Target, the exodeoxyribonuclease 7 small subunit from Actinomycetes: MSRSAPRATPPTEPAEAPAQQGDPVSYEAARDELADVVGRLEAGGLSLEESLTLWERGEHLAAVCTRLLAGARSRVEDVLARAEAADED

Starting nanobody (VHH): QVQLQESGGGLVQAGGSLRLSCAASGSTSSIKLMGWYRQAPGKEREQVAGILYSYLTRYADSVKGRFTISRDNDTVYLQMNSLKPEDTAVYYCAASDGSVGWDEEDFDYWGQGTQVTVSS

A model of the two together, with the target as the first chain:
């Protein structure tokens, strides 16, 4: 079975810079704001427009969380690759 | 703890405009919701506007289209246009400590109030 070696990471979408609109800069901040958005949606009493505003913000925050976790995973994979290279010596 | 300080109130002719500001100081990292309430003499205090983080706004029907709430970090603003004599009241800034609820009881911190008087 041939094993395709991972190439240097494919072109990653640029790390999203902190937005001018106050996007969270850390995974924990994004997670906490997402929880607040979900909590507000679950509490009810919102108009359709208000609910859509929060839903859209929540989807954005989920994407932010996903990107920050992917970045953390890439760093772990890099550490493991260096450890494997050292062992081969 | 959080302290709230309102400014910008005063006397204005009907049809005029005022801009209220409220600066929060102290342990402000847990403040998610800020808003404005008002109380006219002999009436119950009522919500005028609220803002969650910087992007979800809500207004009383009586001010919709005339008032705009906005927020920059720990400072909240209320732009009041097309003012009417019935807008005369003491305006209070309010902030929640960790809550995202919109009800009056969800606001933990209150300013001292600033008087707005609209003459006909």
């Amino acid at each position: 079975m041939s094993r395709s070696a991972p190439r240097a990471t494919p072109p990653t979408e640029p790390a999203e810079a902190p937005a001018q609109q106050g996007d969270p800069v850390s995974y924990e901040a994004a997670r906490d704001e997402l929880a607040d958005v979900v909590g507000r949606l679950e509490a009810g009493g919102l108009s359709l427009e208000e609910s859509l505003t929060l839903w859209e913000r929540g989807e954005h925050l989920a994407a932010v969380c996903t990107r920050l976790l992917a970045g953390a995973r890439s760093r772990v994979e890099d550490v493991l690759a260096r450890a494997e290279a050292a062992d081969e010596d | 703890q959080v302290q709230l300080q309102e400014s910008g109130g005063g006397l204005v002719q009907a049809g005029g405009s005022l801009r209220l500001s409220c600066a929060a100081s102290g342990s402000t990292s847990s403040i998610k919701l800020m808003g404005w309430y008002r109380q006219a003499p002999g009436k119950e205090r009522e919500q005028v506007a609220g803002i969650l983080y910087s992007y979800l706004t809500r207004y009383a029907d009586s001010v919709k289209g005339r008032f705009t709430i906005s927020r920059d970090n720990d400072t909240v603003y209320l732009q009041m246009n097309s003012l009417k004599p019935e807008d005369t009241a003491v305006y209070y800034c309010a902030a929640s400590d960790g809550s995202v609820g919109w009800d009056e009881e969800d606001f933990d911190y209150w300013g001292q109030g600033t008087q707005v008087t609209v003459s006909s």

The site was mostly helical, with target residues Glu33, Asp36, Glu50 and Arg57 around hydrophobic Val37 and Leu54, and Arg40 and a short loop (Gly45, Leu46) alongside. The nanobody met it mainly through CDR2 (Leu52, Tyr53, Tyr55, Leu56, Arg58), plus Lys32 in CDR1 and Val100 and Trp102 in CDR3. Numbering is sequential along each chain, with no antibody scheme.

All structures and outcomes here were computed rather than measured, and real binding may differ. Each step was made on the best design so far, the template, which changed only where noted.

## Step 1: position 52

The binder bearing p.Leu52Phe was predicted to stick to the target better than the starting design. Leucine had rested only against the target's Arg40, whereas phenylalanine also reached Asp36, Val37 and Leu54. The larger ring probably filled space over the hydrophobic patch. This became the template.

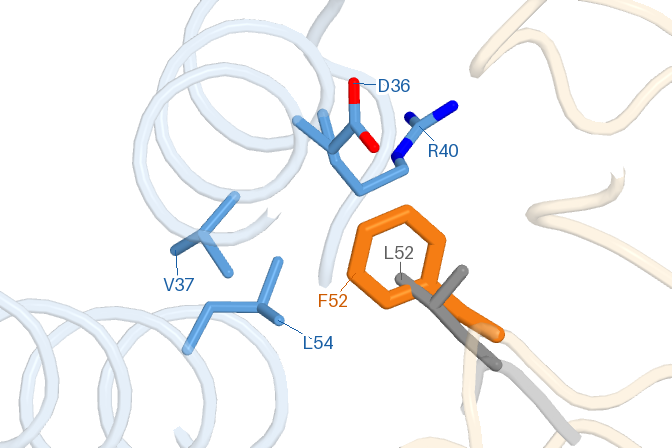
p.Leu52Phe beside Asp36, Val37, Arg40 and Leu54, with the old side chain gray, the new one orange and target residues blue. Each close-up shows one of several predicted models, with close polar atoms joined by dashes; the description keeps to bonds found in a majority of the models.

## Step 2: position 96

With p.Ser96Gly, the binder was expected to bind about as before. Neither residue at this CDR3 position held a steady contact. A backbone hydrogen bond to the target's Arg40 passed from binder Val100 to Gly101, and some packing shifted, with no clear net benefit.

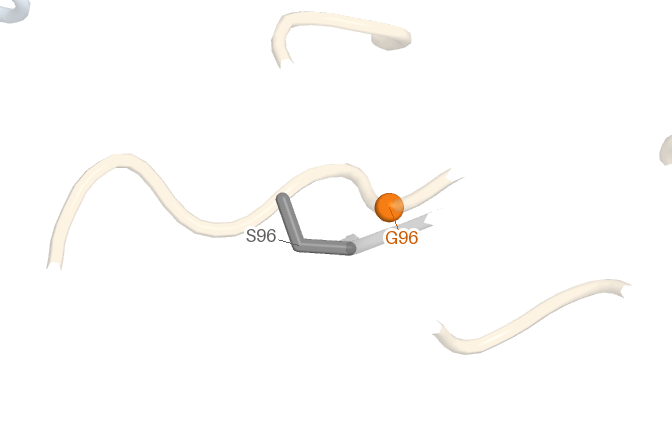
p.Ser96Gly, with no target residue near enough to draw.

## Step 3: positions 31, 32, 53 and 55

p.Ile31Thr + p.Lys32Arg + p.Tyr53Glu + p.Tyr55Arg yielded a binder predicted to grip far less firmly than the template, with no reliable pose. Ile31 had made no steady contact, but Lys32 had formed a salt bridge with the target's Asp36, and Tyr53 and Tyr55 had hydrogen-bonded to Asp36 and Glu33 respectively. Losing both rings and adding a carboxylate beside those acids may each have hurt.

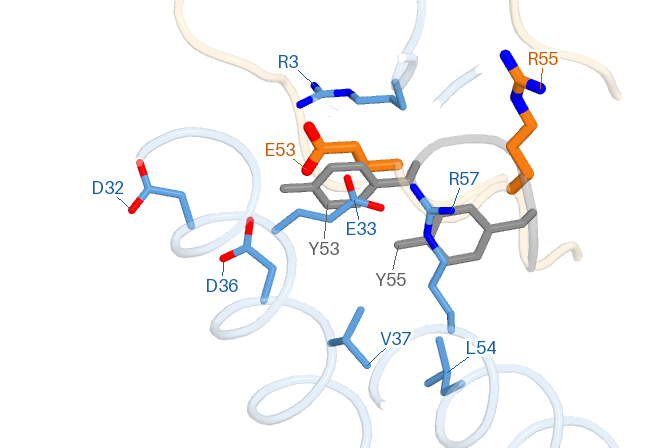
p.Tyr55Arg and p.Tyr53Glu, laid onto the template's pose, near target Glu33, Asp36, Leu54 and Arg57.

## Step 4: positions 53 and 56

The binder bearing p.Tyr53Arg + p.Leu56Ile stuck far worse than the template in the prediction, and could not be placed with confidence. Arginine might seem suited to the target's Glu33 and Asp36, but it replaced a ring that had lain against both. Isoleucine also reshaped a side chain resting on target Glu50, Thr53 and Leu54, so either mutation could have been responsible.

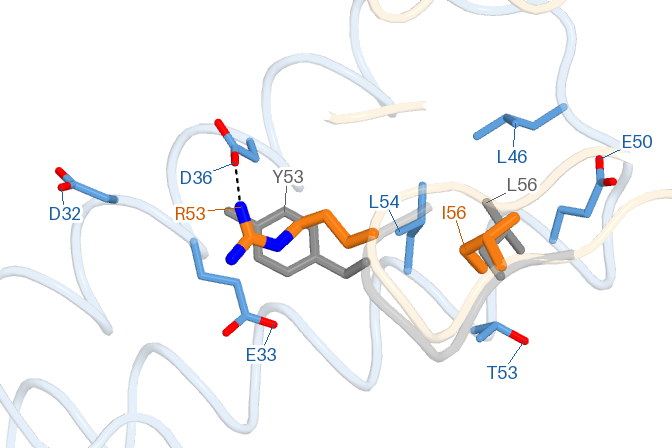
p.Leu56Ile and p.Tyr53Arg near target Glu33, Asp36, Glu50 and Leu54.

## Step 5: positions 53 and 56

With p.Tyr53Phe + p.Leu56Glu, the binder was expected to bind far less avidly, and its position was uncertain. Phenylalanine lacked the hydroxyl for bonding to the target's Asp36, while glutamate put a negative charge by Glu50 and greasy Leu54. Both were plausible costs.

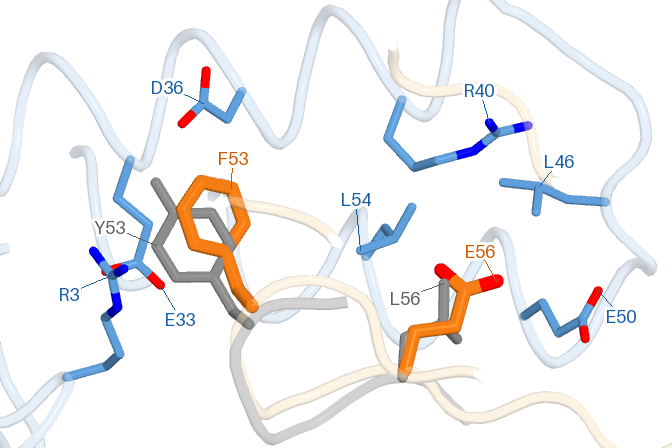
p.Leu56Glu and p.Tyr53Phe, overlaid on the template's pose, near target Asp36, Glu50 and Leu54.

## Step 6: position 56

p.Leu56Phe yielded a binder modelled to grip less firmly than the template. The ring kept leucine's contacts and added the target's Leu46, but binder Arg58 now sat near the like-charged target Arg40. The extra bulk may have disturbed the fit, and touching more of the target did not make a better design.

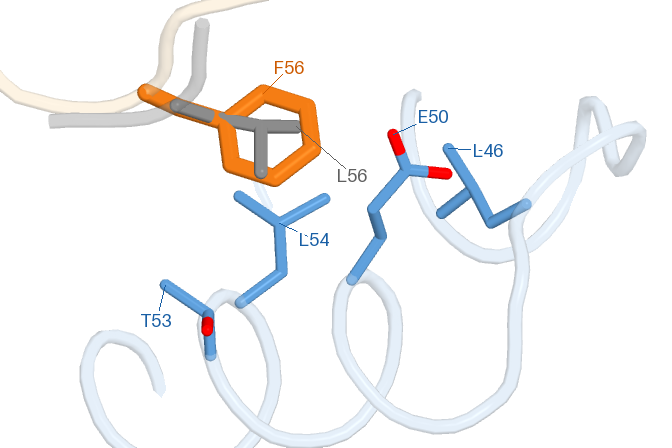
p.Leu56Phe among target Leu46, Glu50, Thr53 and Leu54.

## Step 7: positions 52, 55, 56 and 58

The binder bearing p.Phe52Tyr + p.Tyr55Met + p.Leu56Ile + p.Arg58Trp was predicted to stick far worse than the template, without a dependable pose. These mutations brought a hydroxyl toward the hydrophobic patch and removed the groups that had bonded to the target's Glu33, Glu50 and Gly45 backbone. No single one could be blamed.

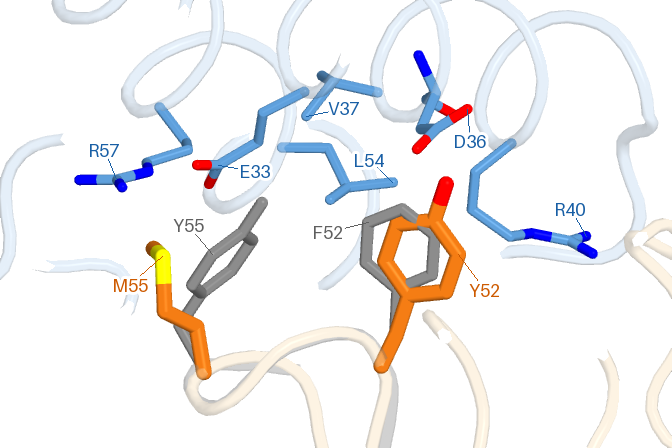
p.Tyr55Met and p.Phe52Tyr, set onto the template's pose, near target Glu33, Val37, Arg40 and Leu54.

## Step 8: positions 31, 32, 53 and 101

With p.Ile31Tyr + p.Lys32Asn + p.Tyr53Asp + p.Gly101Ser, the computed binding was far less avid, and no convincing pose emerged. Ile31 and Gly101 had made little or no contact. The likelier trouble lay at the target's Asp36, which lost its lysine and tyrosine partners and was offered another acid.

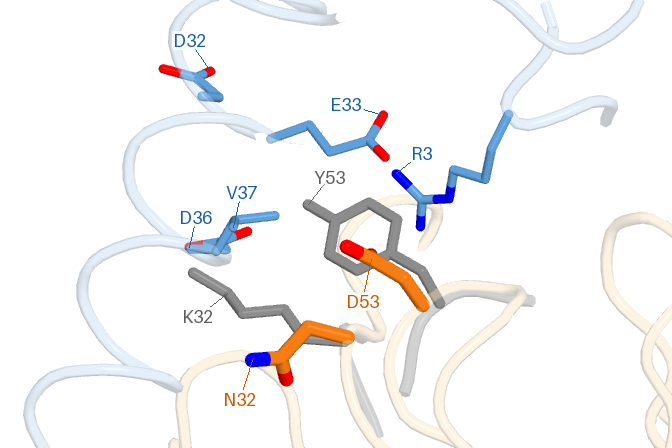
p.Tyr53Asp and p.Lys32Asn, laid onto the template's pose, near target Asp32, Glu33 and Asp36.

## Step 9: positions 53 and 100

p.Tyr53Arg + p.Val100Gly yielded a binder expected to grip far less firmly than the template, with its placement unresolved. Besides the loss of Tyr53, glycine removed a side chain that had nestled against the target's Asp36, Gly39 and Arg40, and may have loosened CDR3.

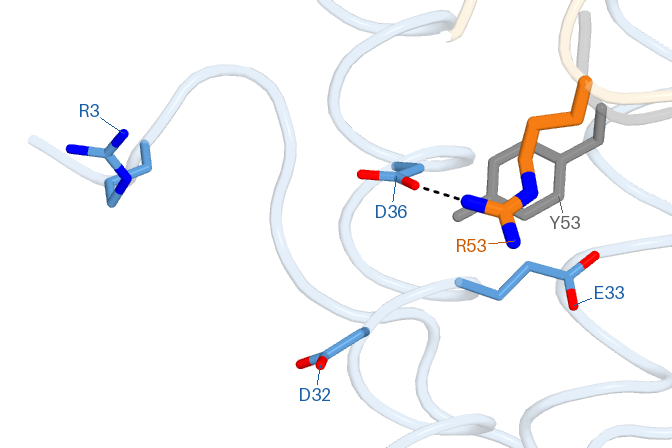
p.Tyr53Arg near target Arg3, Asp32, Glu33 and Asp36.

## Step 10: positions 53 and 58

The binder bearing p.Tyr53Phe + p.Arg58His was predicted to stick far worse than the template. Phenylalanine still lay against the target's Glu33 and Asp36, but without the hydrogen bond. Histidine only grazed Glu50, giving up arginine's salt bridge there and its bond to the Gly45 backbone. Ring packing apparently could not make up for these polar links.

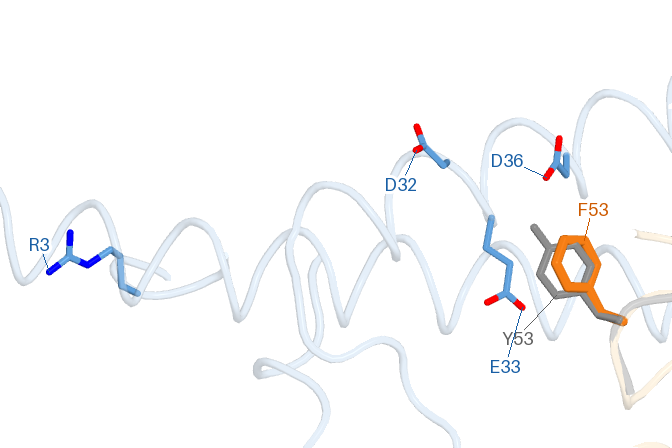
p.Tyr53Phe beside target Asp32, Glu33 and Asp36.

## Step 11: positions 99, 100, 102 and 106

With p.Ser99Thr + p.Val100Arg + p.Trp102Asp + p.Asp106Tyr, the binder was expected to bind more avidly than the template. Thr99 took over Val100's place against the target's Asp36, Gly39 and Arg40, while Arg100 merely brushed Ala43. Asp102 lost tryptophan's contact with Arg40, and position 106 stayed clear of the target.

Binder Arg58 gained packing against Glu50, though it also neared Arg40. CDR3 may have settled into a better arrangement, but no mutation could be credited alone. All four entered the template.

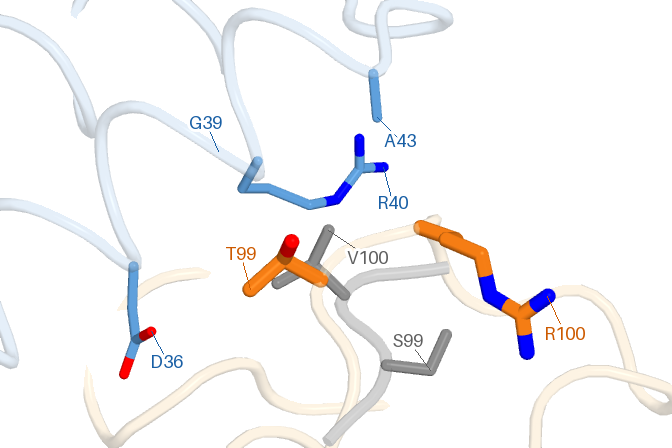
p.Val100Arg and p.Ser99Thr, with the old binder laid onto the new pose, near target Asp36, Gly39, Arg40 and Ala43.

## Step 12: position 55

p.Tyr55Gln yielded a binder predicted to grip far less firmly than the template, with no trustworthy pose. Tyrosine had hydrogen-bonded to the target's Glu33 while lying against Leu54 and Arg57. Glutamine can hydrogen-bond too, so the ring's reach and flat surface probably mattered. The arginine and methionine tried earlier also lacked that ring.

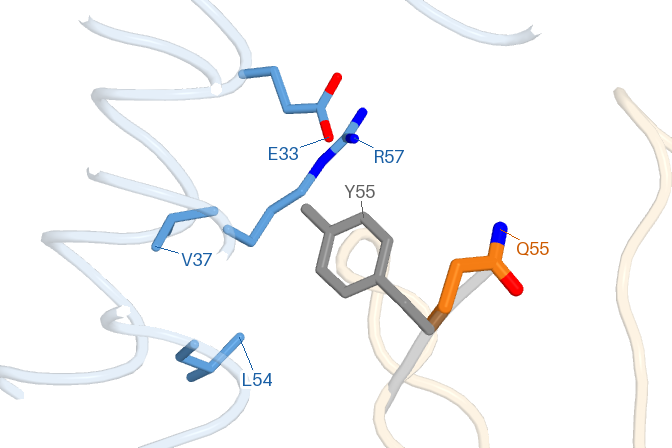
p.Tyr55Gln, overlaid on the template's pose, near target Glu33, Val37, Leu54 and Arg57.

## Step 13: positions 32 and 56

The binder bearing p.Lys32Arg + p.Leu56Lys stuck far worse than the template in the model, and its docking was uncertain. Arginine preserved the charge beside the target's Asp36. Lysine could in principle have paired with Glu50, but it sacrificed leucine's hydrophobic fit against Thr53 and Leu54, perhaps the greater change.

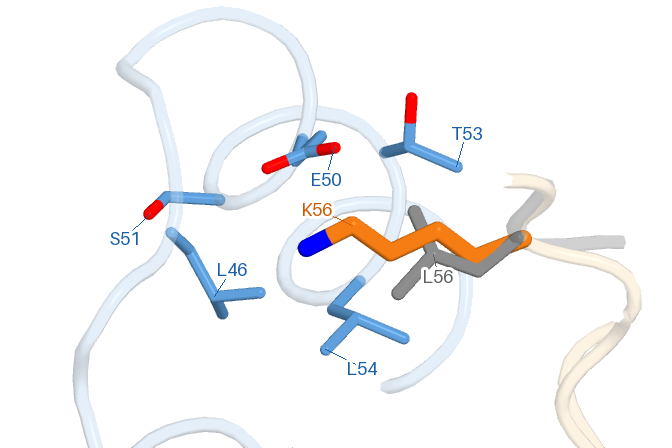
p.Leu56Lys, set onto the template's pose, near target Leu46, Glu50, Thr53 and Leu54.

## Step 14: positions 53 and 58

With p.Tyr53Pro + p.Arg58Ala, predicted binding was far less avid, and the binder had no settled placement. Alanine removed a positive charge near the target's Arg40, but also the links to Glu50 and Gly45. Proline could not supply tyrosine's hydrogen bond to Asp36 and may have bent CDR2.

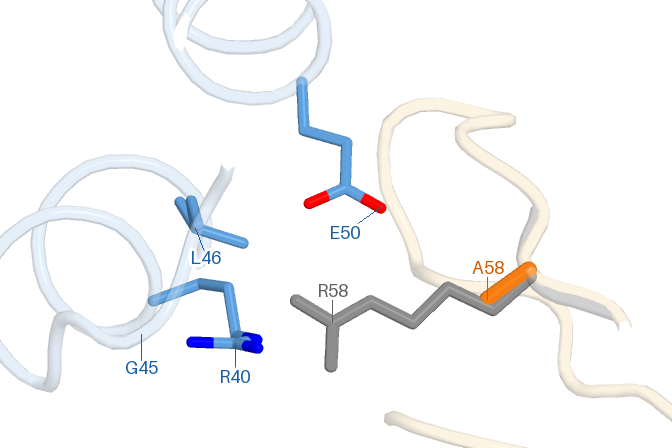
p.Arg58Ala, laid onto the template's pose, near target Arg40, Gly45, Leu46 and Glu50.

## Step 15: positions 56 and 99

p.Leu56Ile + p.Thr99Leu yielded a binder computed to grip far less firmly than the template. Isoleucine kept the target's Glu50 and Leu54 but lost Thr53, and binder Arg58 stopped packing against Glu50. Leu99 held none of threonine's contacts. Both mutations looked mild, which suggested that exact shape mattered at one or both positions.

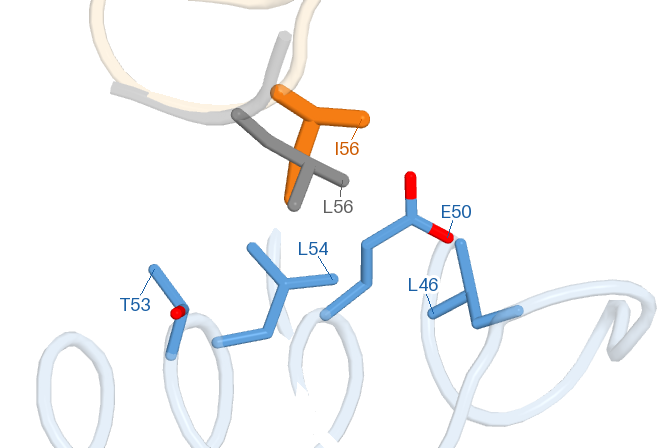
p.Leu56Ile among target Leu46, Glu50, Thr53 and Leu54.

## Step 16: positions 56 and 58

The binder bearing p.Leu56Val + p.Arg58Gln was predicted to stick worse than the template. Valine touched the same residues as leucine, and glutamine hydrogen-bonded to the target's Arg40, Glu50 and Gly45 backbone. The salt bridge was gone, however, and its loss or valine's smaller surface may have outweighed the relief from charge repulsion.

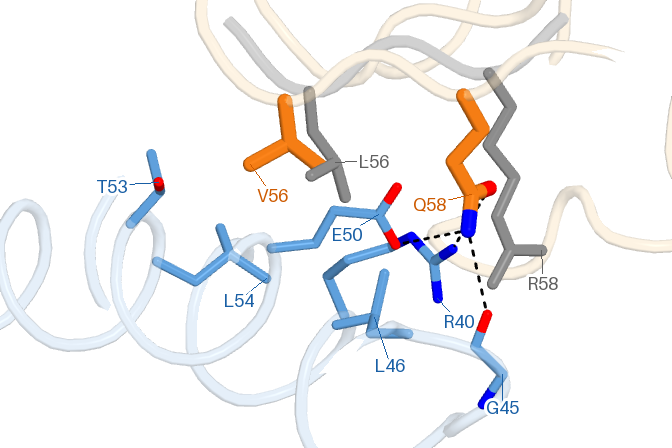
p.Arg58Gln and p.Leu56Val near target Arg40, Gly45, Glu50 and Leu54.

## Step 17: positions 96 and 98

With p.Ser96Gly + p.Gly98Ser, the binder was expected to bind more avidly than the template. Neither position held a steady contact before or after, and packing against the target's Val37, Gly39 and Thr53 was lost, so the contacts did not explain the gain. CDR3 shape may have been involved. p.Ser96Gly alone had been neutral, but on a different CDR3, so p.Gly98Ser could not take sole credit. Both were kept.

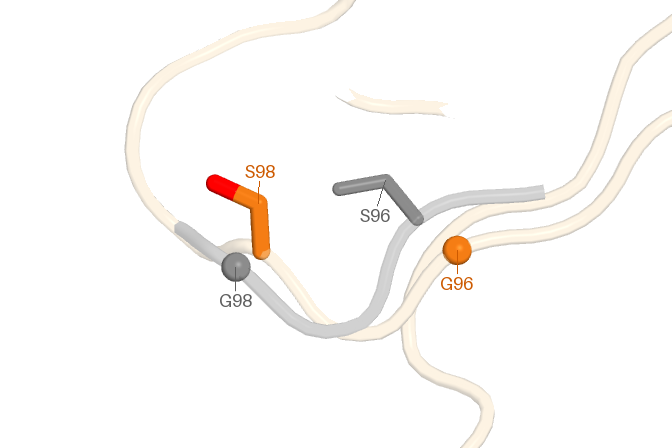
p.Ser96Gly and p.Gly98Ser, with no target residue close enough to show.

## The resulting design

The best design overall: QVQLQESGGGLVQAGGSLRLSCAASGSTSSIKLMGWYRQAPGKEREQVAGIFYSYLTRYADSVKGRFTISRDNDTVYLQMNSLKPEDTAVYYCAAGDSTRGDDEEYFDYWGQGTQVTVSS

It carried p.Leu52Phe + p.Ser96Gly + p.Gly98Ser + p.Ser99Thr + p.Val100Arg + p.Trp102Asp + p.Asp106Tyr. It was predicted to bind far better than the start, with a confidently modelled interface.

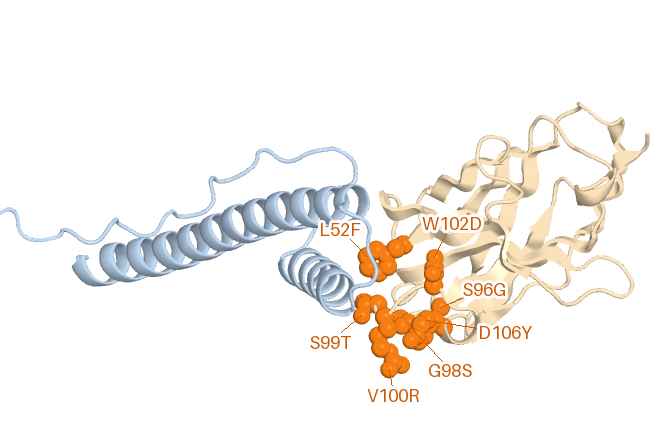
The whole final complex, target pale blue and binder pale orange, with side chains that differ from the start as orange spheres.

The predictions favored an interface carried by CDR2, with phenylalanine at 52 against the target's Arg40 and Leu54, tyrosine at 55 bonding to Glu33 and covering the hydrophobic patch, and leucine at 56 against Glu50 and Leu54. Each was supported by a single-mutation comparison. They also favored keeping binder Tyr53 for its hydrogen bond to Asp36, Arg58 for Glu50 and the Gly45 backbone, and Lys32 and Thr99 beside Asp36, although these were only ever changed alongside other mutations.

The things to avoid, as modelled, were losing either CDR2 tyrosine, giving up Arg58's salt bridge, and changing the size, branching or charge of Leu56. Designs that added a charge to CDR2 fared badly, even when it was opposite to that of a nearby acid. CDR3 left more room for change, including at positions that never steadily touched the target.